Reshaping a minibinder for a Polyangiaceae immunity protein

The surface this binder covered was a patchwork of strands, loops and a short stretch of helix, with aromatic and aliphatic side chains set among serines and charged groups. It belonged to the Immunity MXAN-0049 protein domain-containing protein of a Polyangiaceae bacterium. Every structure and outcome here was computed, and none rests on a binding measurement.

The target sequence: MTAIYGTLNAKGYEIVTCESYDDIRQLADLGGTSRKGDWTPARVERTRPSRRGGNKPADLPQSSFAFIMRRPAVDALQDIIDTHGEVLPLATTDNVELFVFNPRFVIDAFDRERSTYEQIPGTSTLWIRKYVFIESAIRGIDIFRMPIPGAHSLFFSDRFVERVKAAKLKGTDFIKLWSSE

The starting binder, 74 residues long: MSKKQVDYIIKQRFNFIVISLLDIIPKNKKDSISFLEAAEDVLKKYKDKYEEYFGPRAYKRNLSILKELKEKKK

The binder's first helix made most of the contacts, running from target D173 and L8, past the loops carrying S64 and S153, to Y21 and R25. Each step made one or more replacements in the incumbent, the best design up to that point.

Step 1. The F16Q/D23N variant was predicted to be a stronger binder than the starting design, and became the incumbent. In the first helix, F16 had rested on target I120, T125 and G150. Glutamine left I120, reached W127 and hydrogen-bonded to the L126 backbone, which a phenyl ring cannot do. N23 gave up the salt bridge to target R25. The new hydrogen bond may have helped, but neither replacement was tried alone.

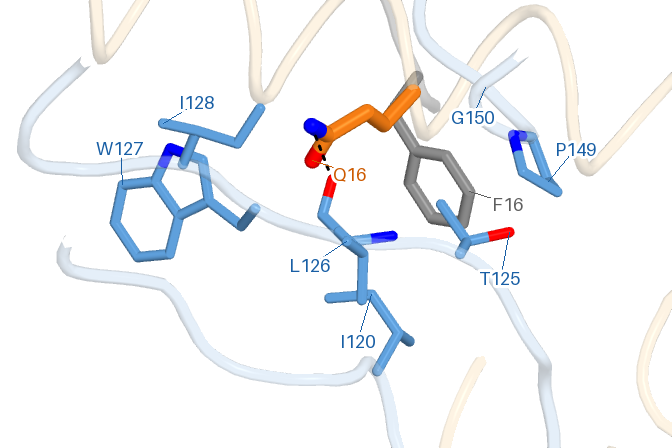
F16Q near target T125, L126, W127 and G150, with the old side chain gray, the new one orange and target residues blue. Each close-up shows one of several predicted models, with close polar atoms joined by dashes; the text counts only contacts that most of the models share.

Step 2. For L22A, the bottom line was improved predicted binding, and the alanine stayed. Leucine, late in the first helix, had lain against target Y21, I24 and R25. Alanine still touched Y21 and I24 and kept the backbone hydrogen bond to R25. Perhaps the smaller side chain let the helix settle more comfortably, since binder D7 and K11 gained contacts far away.

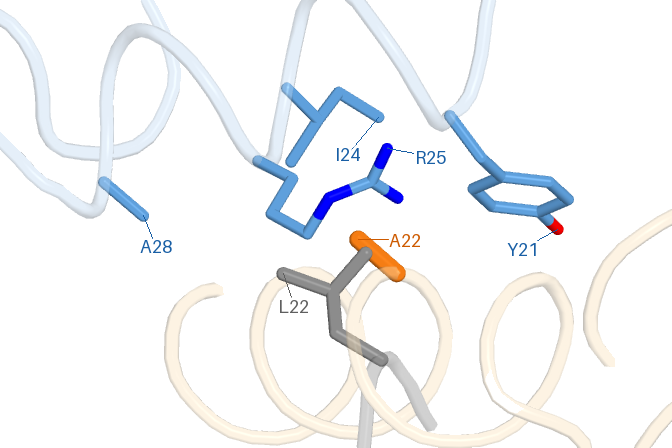
L22A beside target Y21, I24 and R25.

Step 3. As for P26Y/E52L, it was expected to bind far more loosely and was dropped. P26 had sat against target R25, while E52, in the third helix, only grazed P49 and S50. The variant could not be placed reliably on the target. A bulky ring may have crowded R25, but losing the glutamate could also have mattered.

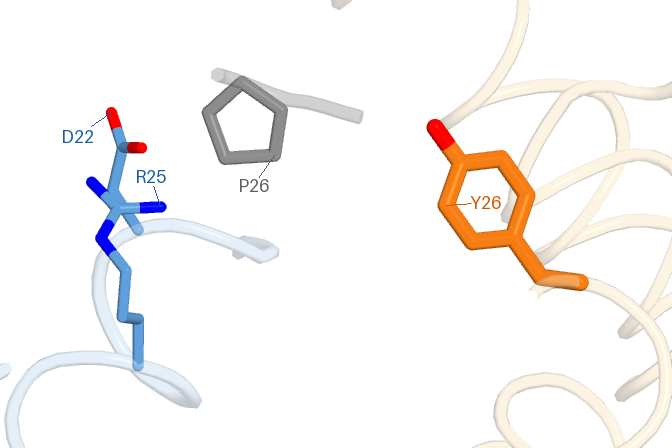
P26Y near target D22 and R25, with the variant laid onto the earlier design's pose.

Step 4. The I9V/K11S variant was computed to bind about as well as the incumbent, which remained. Valine leaned on target R129 as isoleucine had. Serine was too short to keep lysine's hydrogen bonds to target N9, Q62 and the S63 backbone, so that network seemed less important than it looked.

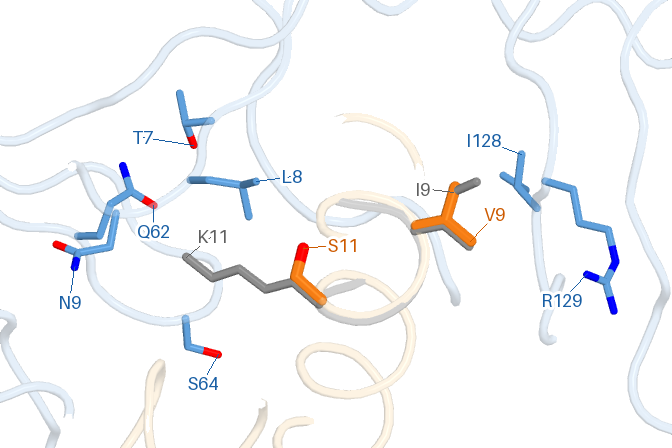
K11S and I9V with target L8, N9, Q62 and R129.

Step 5. The verdict on Q16V/S34N was essentially unchanged predicted binding, so neither was kept. Valine still touched target W127 and G150, but lost the hydrogen bond that glutamine had by then formed with the G150 backbone. In the second helix, N34 bonded to the target P121 backbone. Either the changes offset each other or position 16 did not need a polar group.

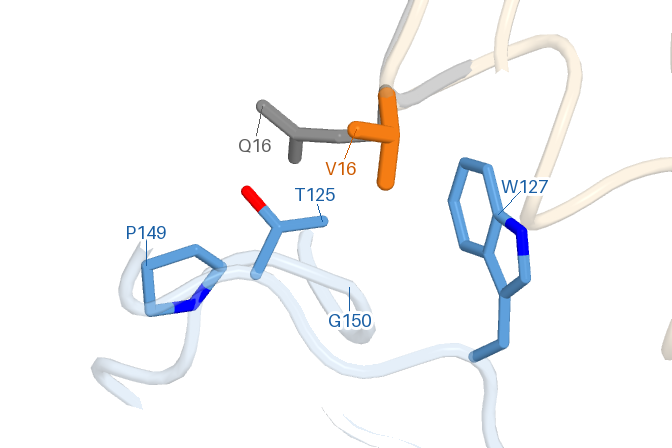
Q16V near target W127, P149 and G150.

Step 6. With K4R, the modelled binder held the target much like the incumbent, and lysine stayed. Both side chains, near the start of the first helix, paired with target D173 and touched I175. Arginine also reached target L8 and the N9 backbone, but binder K11 lost its bond to N9, perhaps making it an even trade.

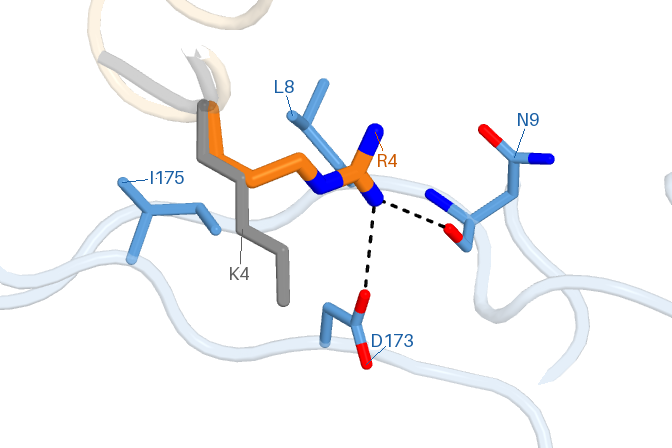
K4R among target L8, N9, D173 and I175.

Step 7. The Y8H/R13P variant was predicted to be a far weaker binder and was discarded. Y8 had nestled among target G6, T7, L8, Y131 and L177, and R13 had lain on W127. No trustworthy bound arrangement emerged. Histidine offers less hydrophobic surface, and proline tends to break a helix, so either could have been responsible.

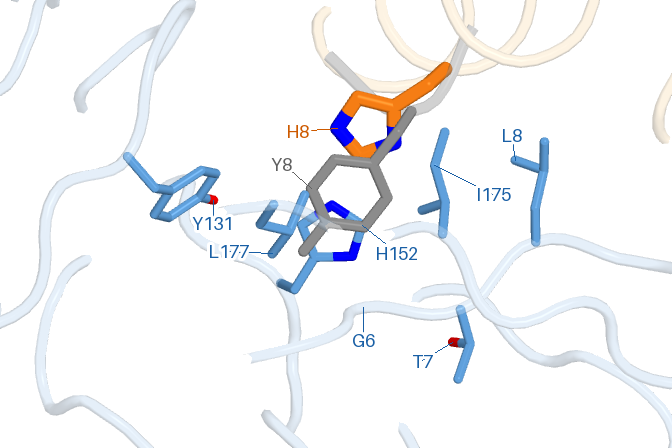
Y8H among target G6, T7, L8, Y131 and L177.

Step 8. The result for F54L/A58N was much improved predicted binding, and both were carried forward. In the third helix, leucine took over phenylalanine's contact with target S64. In the fourth, N58 brushed target C18, where alanine had made no lasting contact. Binder R57 gained a salt bridge to target E45, and binder Y53 met target L8. The gain may have come from reseating these helices, though it could not be assigned to either replacement.

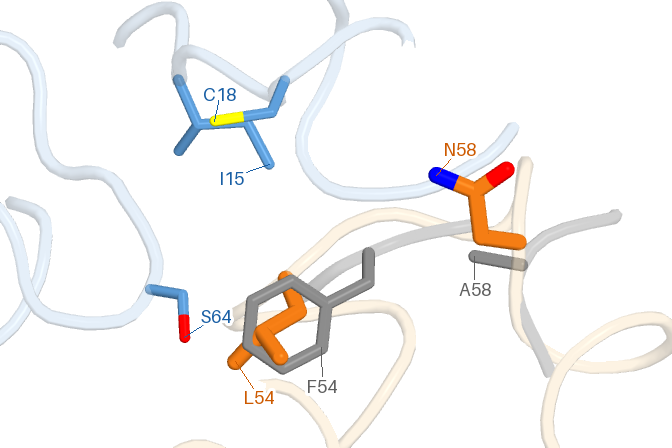
F54L and A58N with target I15, C18 and S64.

Step 9. Turning to N15E/S20L, it was expected to bind more loosely and was set aside. N15, midway along the first helix, had hydrogen-bonded to both the side chain and backbone of target S64. Glutamate bonded to H152 and S153 instead, while L20 only skimmed target I120, T123 and T125. Losing the grip on S64, or placing a charge there, was a plausible cost.

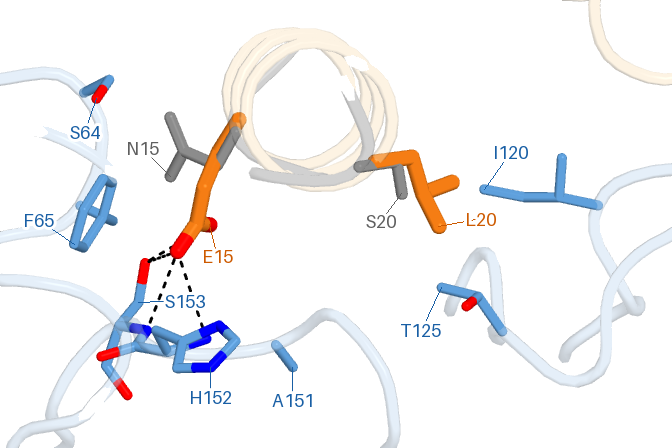
N15E and S20L with target S64, F65, T125, H152 and S153.

Step 10. The K4R/N15E/S20L variant was computed to be a far weaker binder, and the incumbent stood. R4 kept the salt bridge to target D173, E15 again lacked the hydrogen bonds to S64, and L20 hardly made contact. Binder Q16 also came away from target G150. Arginine had been neutral alone, so the contacts did not readily explain the deeper drop.

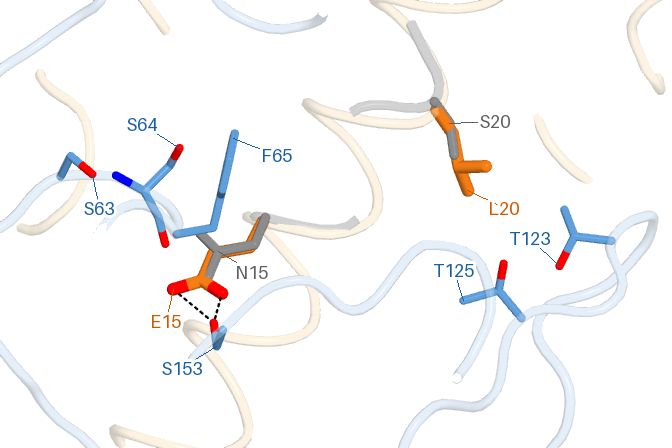
N15E and S20L with target S64, F65, T123, T125 and S153.

Step 11. Y53F came out with predicted binding about the same, and was not adopted. Both rings, in the third helix, lay against target L8 and N9, and F53 added a hydrogen bond to N9 through its own backbone. The tyrosine hydroxyl appeared dispensable.

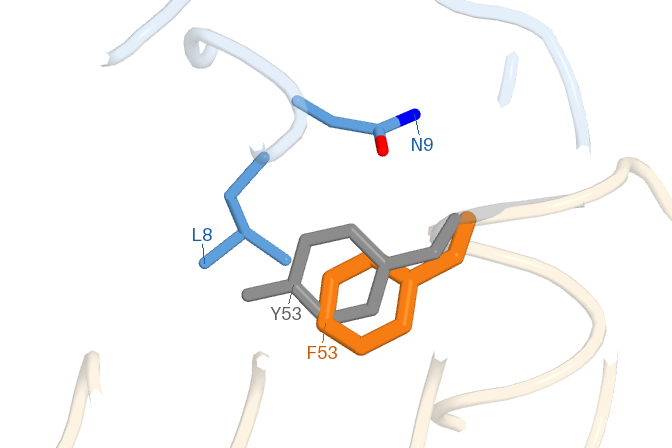
Y53F beside target L8 and N9.

Step 12. With I9L/A38S, the design was expected to bind about as tightly as the incumbent, which stayed. Leucine kept target R129, reached Y131 and made a backbone hydrogen bond to W127. In the second helix, position 38 traded target W127 for P121. Binder Q16 shifted from target G150 toward I120 and T125, suggesting that these loops accepted several arrangements.

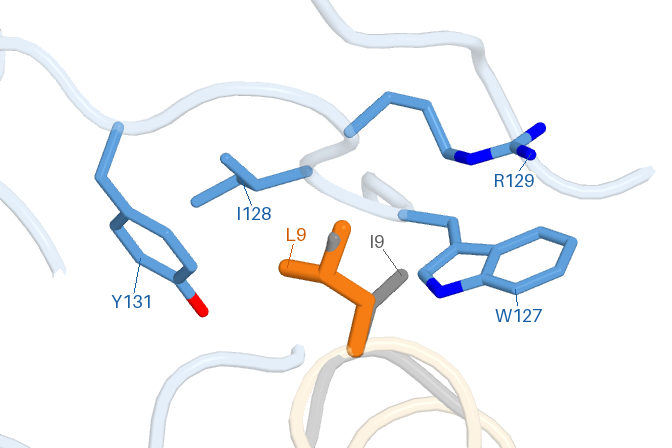
I9L near target W127, R129 and Y131.

Step 13. The K4R/P26V/P56E variant was predicted to be a stronger binder and became the incumbent. R4 again joined target D173 and the N9 backbone. Where proline had touched only target R25, valine also met Y21 and D22, and binder N23 hydrogen-bonded to R25. E56, in the fourth helix, merely grazed target R51. Since K4R alone had been neutral, the broader contact at 26 was an attractive explanation, though replacing either proline might also have relaxed a helix.

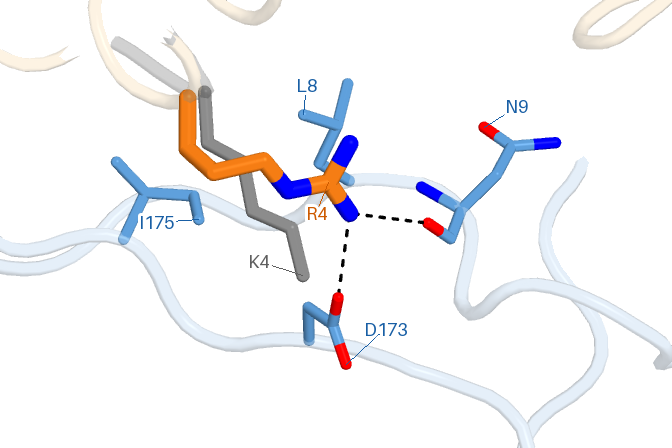
K4R with target L8, N9, D173 and I175.

Step 14. The bottom line on Y8F was poorer predicted binding, so tyrosine stayed. Without the hydroxyl, the ring kept target G6 and L177 but left T7 and Y131 for H152. Binder Q12 lost its hydrogen bond to target S153, and binder N15 its bond to the S64 side chain. The hydroxyl may have helped position the ring, and with it the helix.

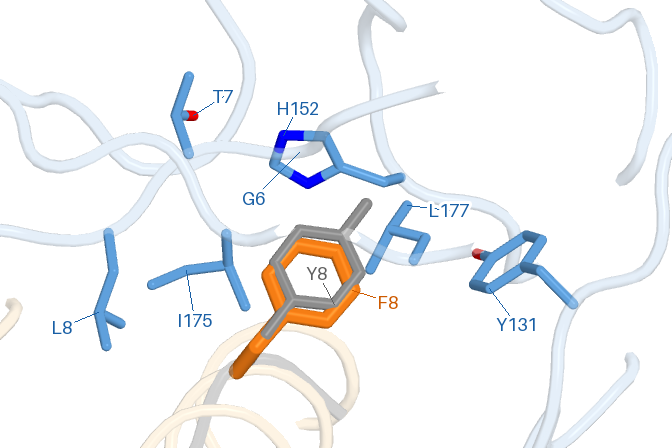
Y8F among target G6, T7, Y131, H152 and L177.

Step 15. As for I9Q/N15L/E52V, it was modelled as binding far more loosely and was rejected. Q9 left target R129, L15 scarcely reached S64 and F65, and V52 lost glutamate's faint contacts. Leucine's side chain cannot hydrogen-bond to S64, which echoed the glutamate variants at 15, but the blame could not be apportioned.

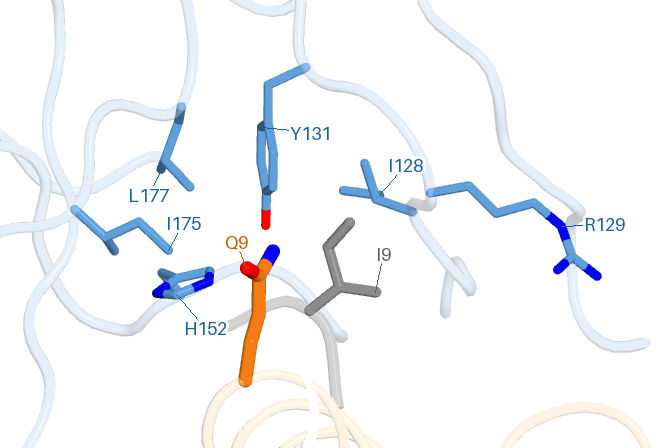
I9Q with target R129, H152, I175 and L177.

Step 16. The I9K variant was predicted to bind much like the incumbent and was not kept. Lysine lay along target R129 and Y131 and hydrogen-bonded to the R129 backbone. Its methylene chain probably stood in for isoleucine, with no evident penalty for the like charge nearby.

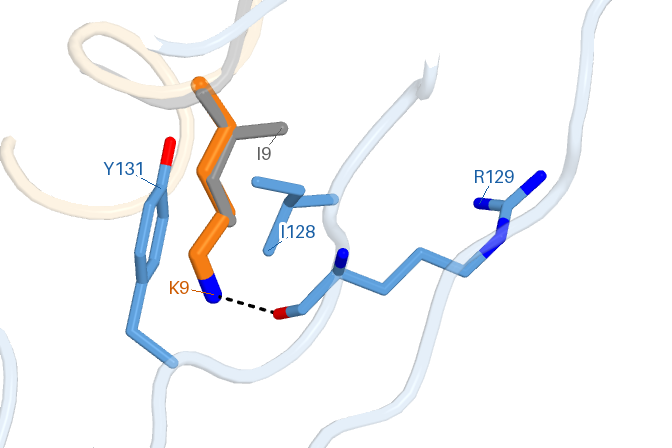
I9K beside target I128, R129 and Y131.

Step 17. The outcome for Q12K was much poorer predicted binding, and glutamine stayed. Q12, in the middle of the first helix's binding face, had hydrogen-bonded to target S153. With lysine, no dependable complex was found. A longer, charged group that cannot accept a hydrogen bond probably suited this spot badly.

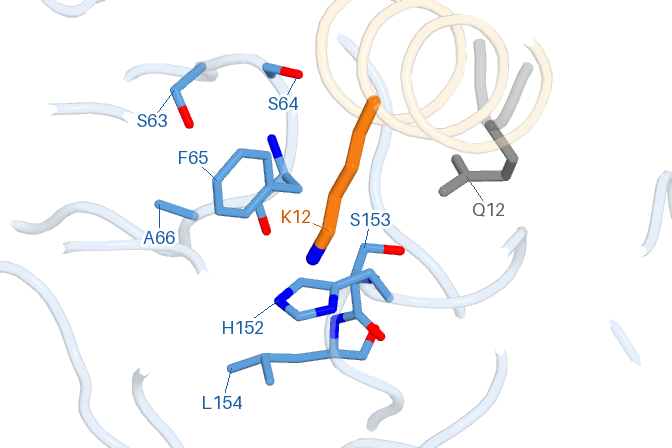
Q12K near target S64, F65, H152 and S153, with the variant laid onto the earlier design's pose.

The best design overall came from step 13. It carried K4R/F16Q/L22A/D23N/P26V/F54L/P56E/A58N and was predicted to bind far better than the start.

Its sequence: MSKRQVDYIIKQRFNQIVISLANIIVKNKKDSISFLEAAEDVLKKYKDKYEEYLGERNYKRNLSILKELKEKKK

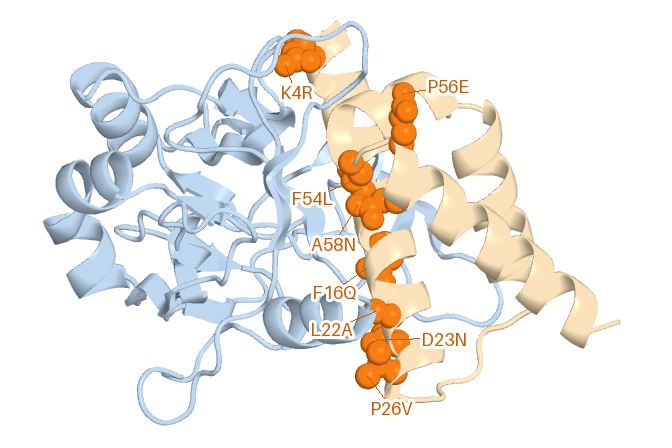
The whole final complex, with the target pale blue, the binder pale orange and side chains that differ from the start as orange spheres.

What did this target want? The predictions favored a first helix anchored by tyrosine at binder position 8, against target G6, Y131 and L177, and by neutral amides at 12 and 15, facing target S153 and S64. Single replacements supported Y8 and Q12, while the case for N15 rested on combinations. Near target Y21 and R25, they favored a small alanine at 22 and, less certainly, valine at 26. L54 and N58 were favored as a pair, with binder R57 reaching target E45.

There was latitude elsewhere: lysine or arginine at 4 opposite target D173, an aliphatic side chain or lysine at 9, glutamine or valine at 16, and tyrosine or phenylalanine at 53. The predictions argued most directly against phenylalanine at 8 and lysine at 12. Histidine at 8, glutamine at 9, proline at 13, glutamate or leucine at 15, leucine at 20, tyrosine at 26 and hydrophobic residues at 52 also warranted caution, though each was seen only alongside other replacements.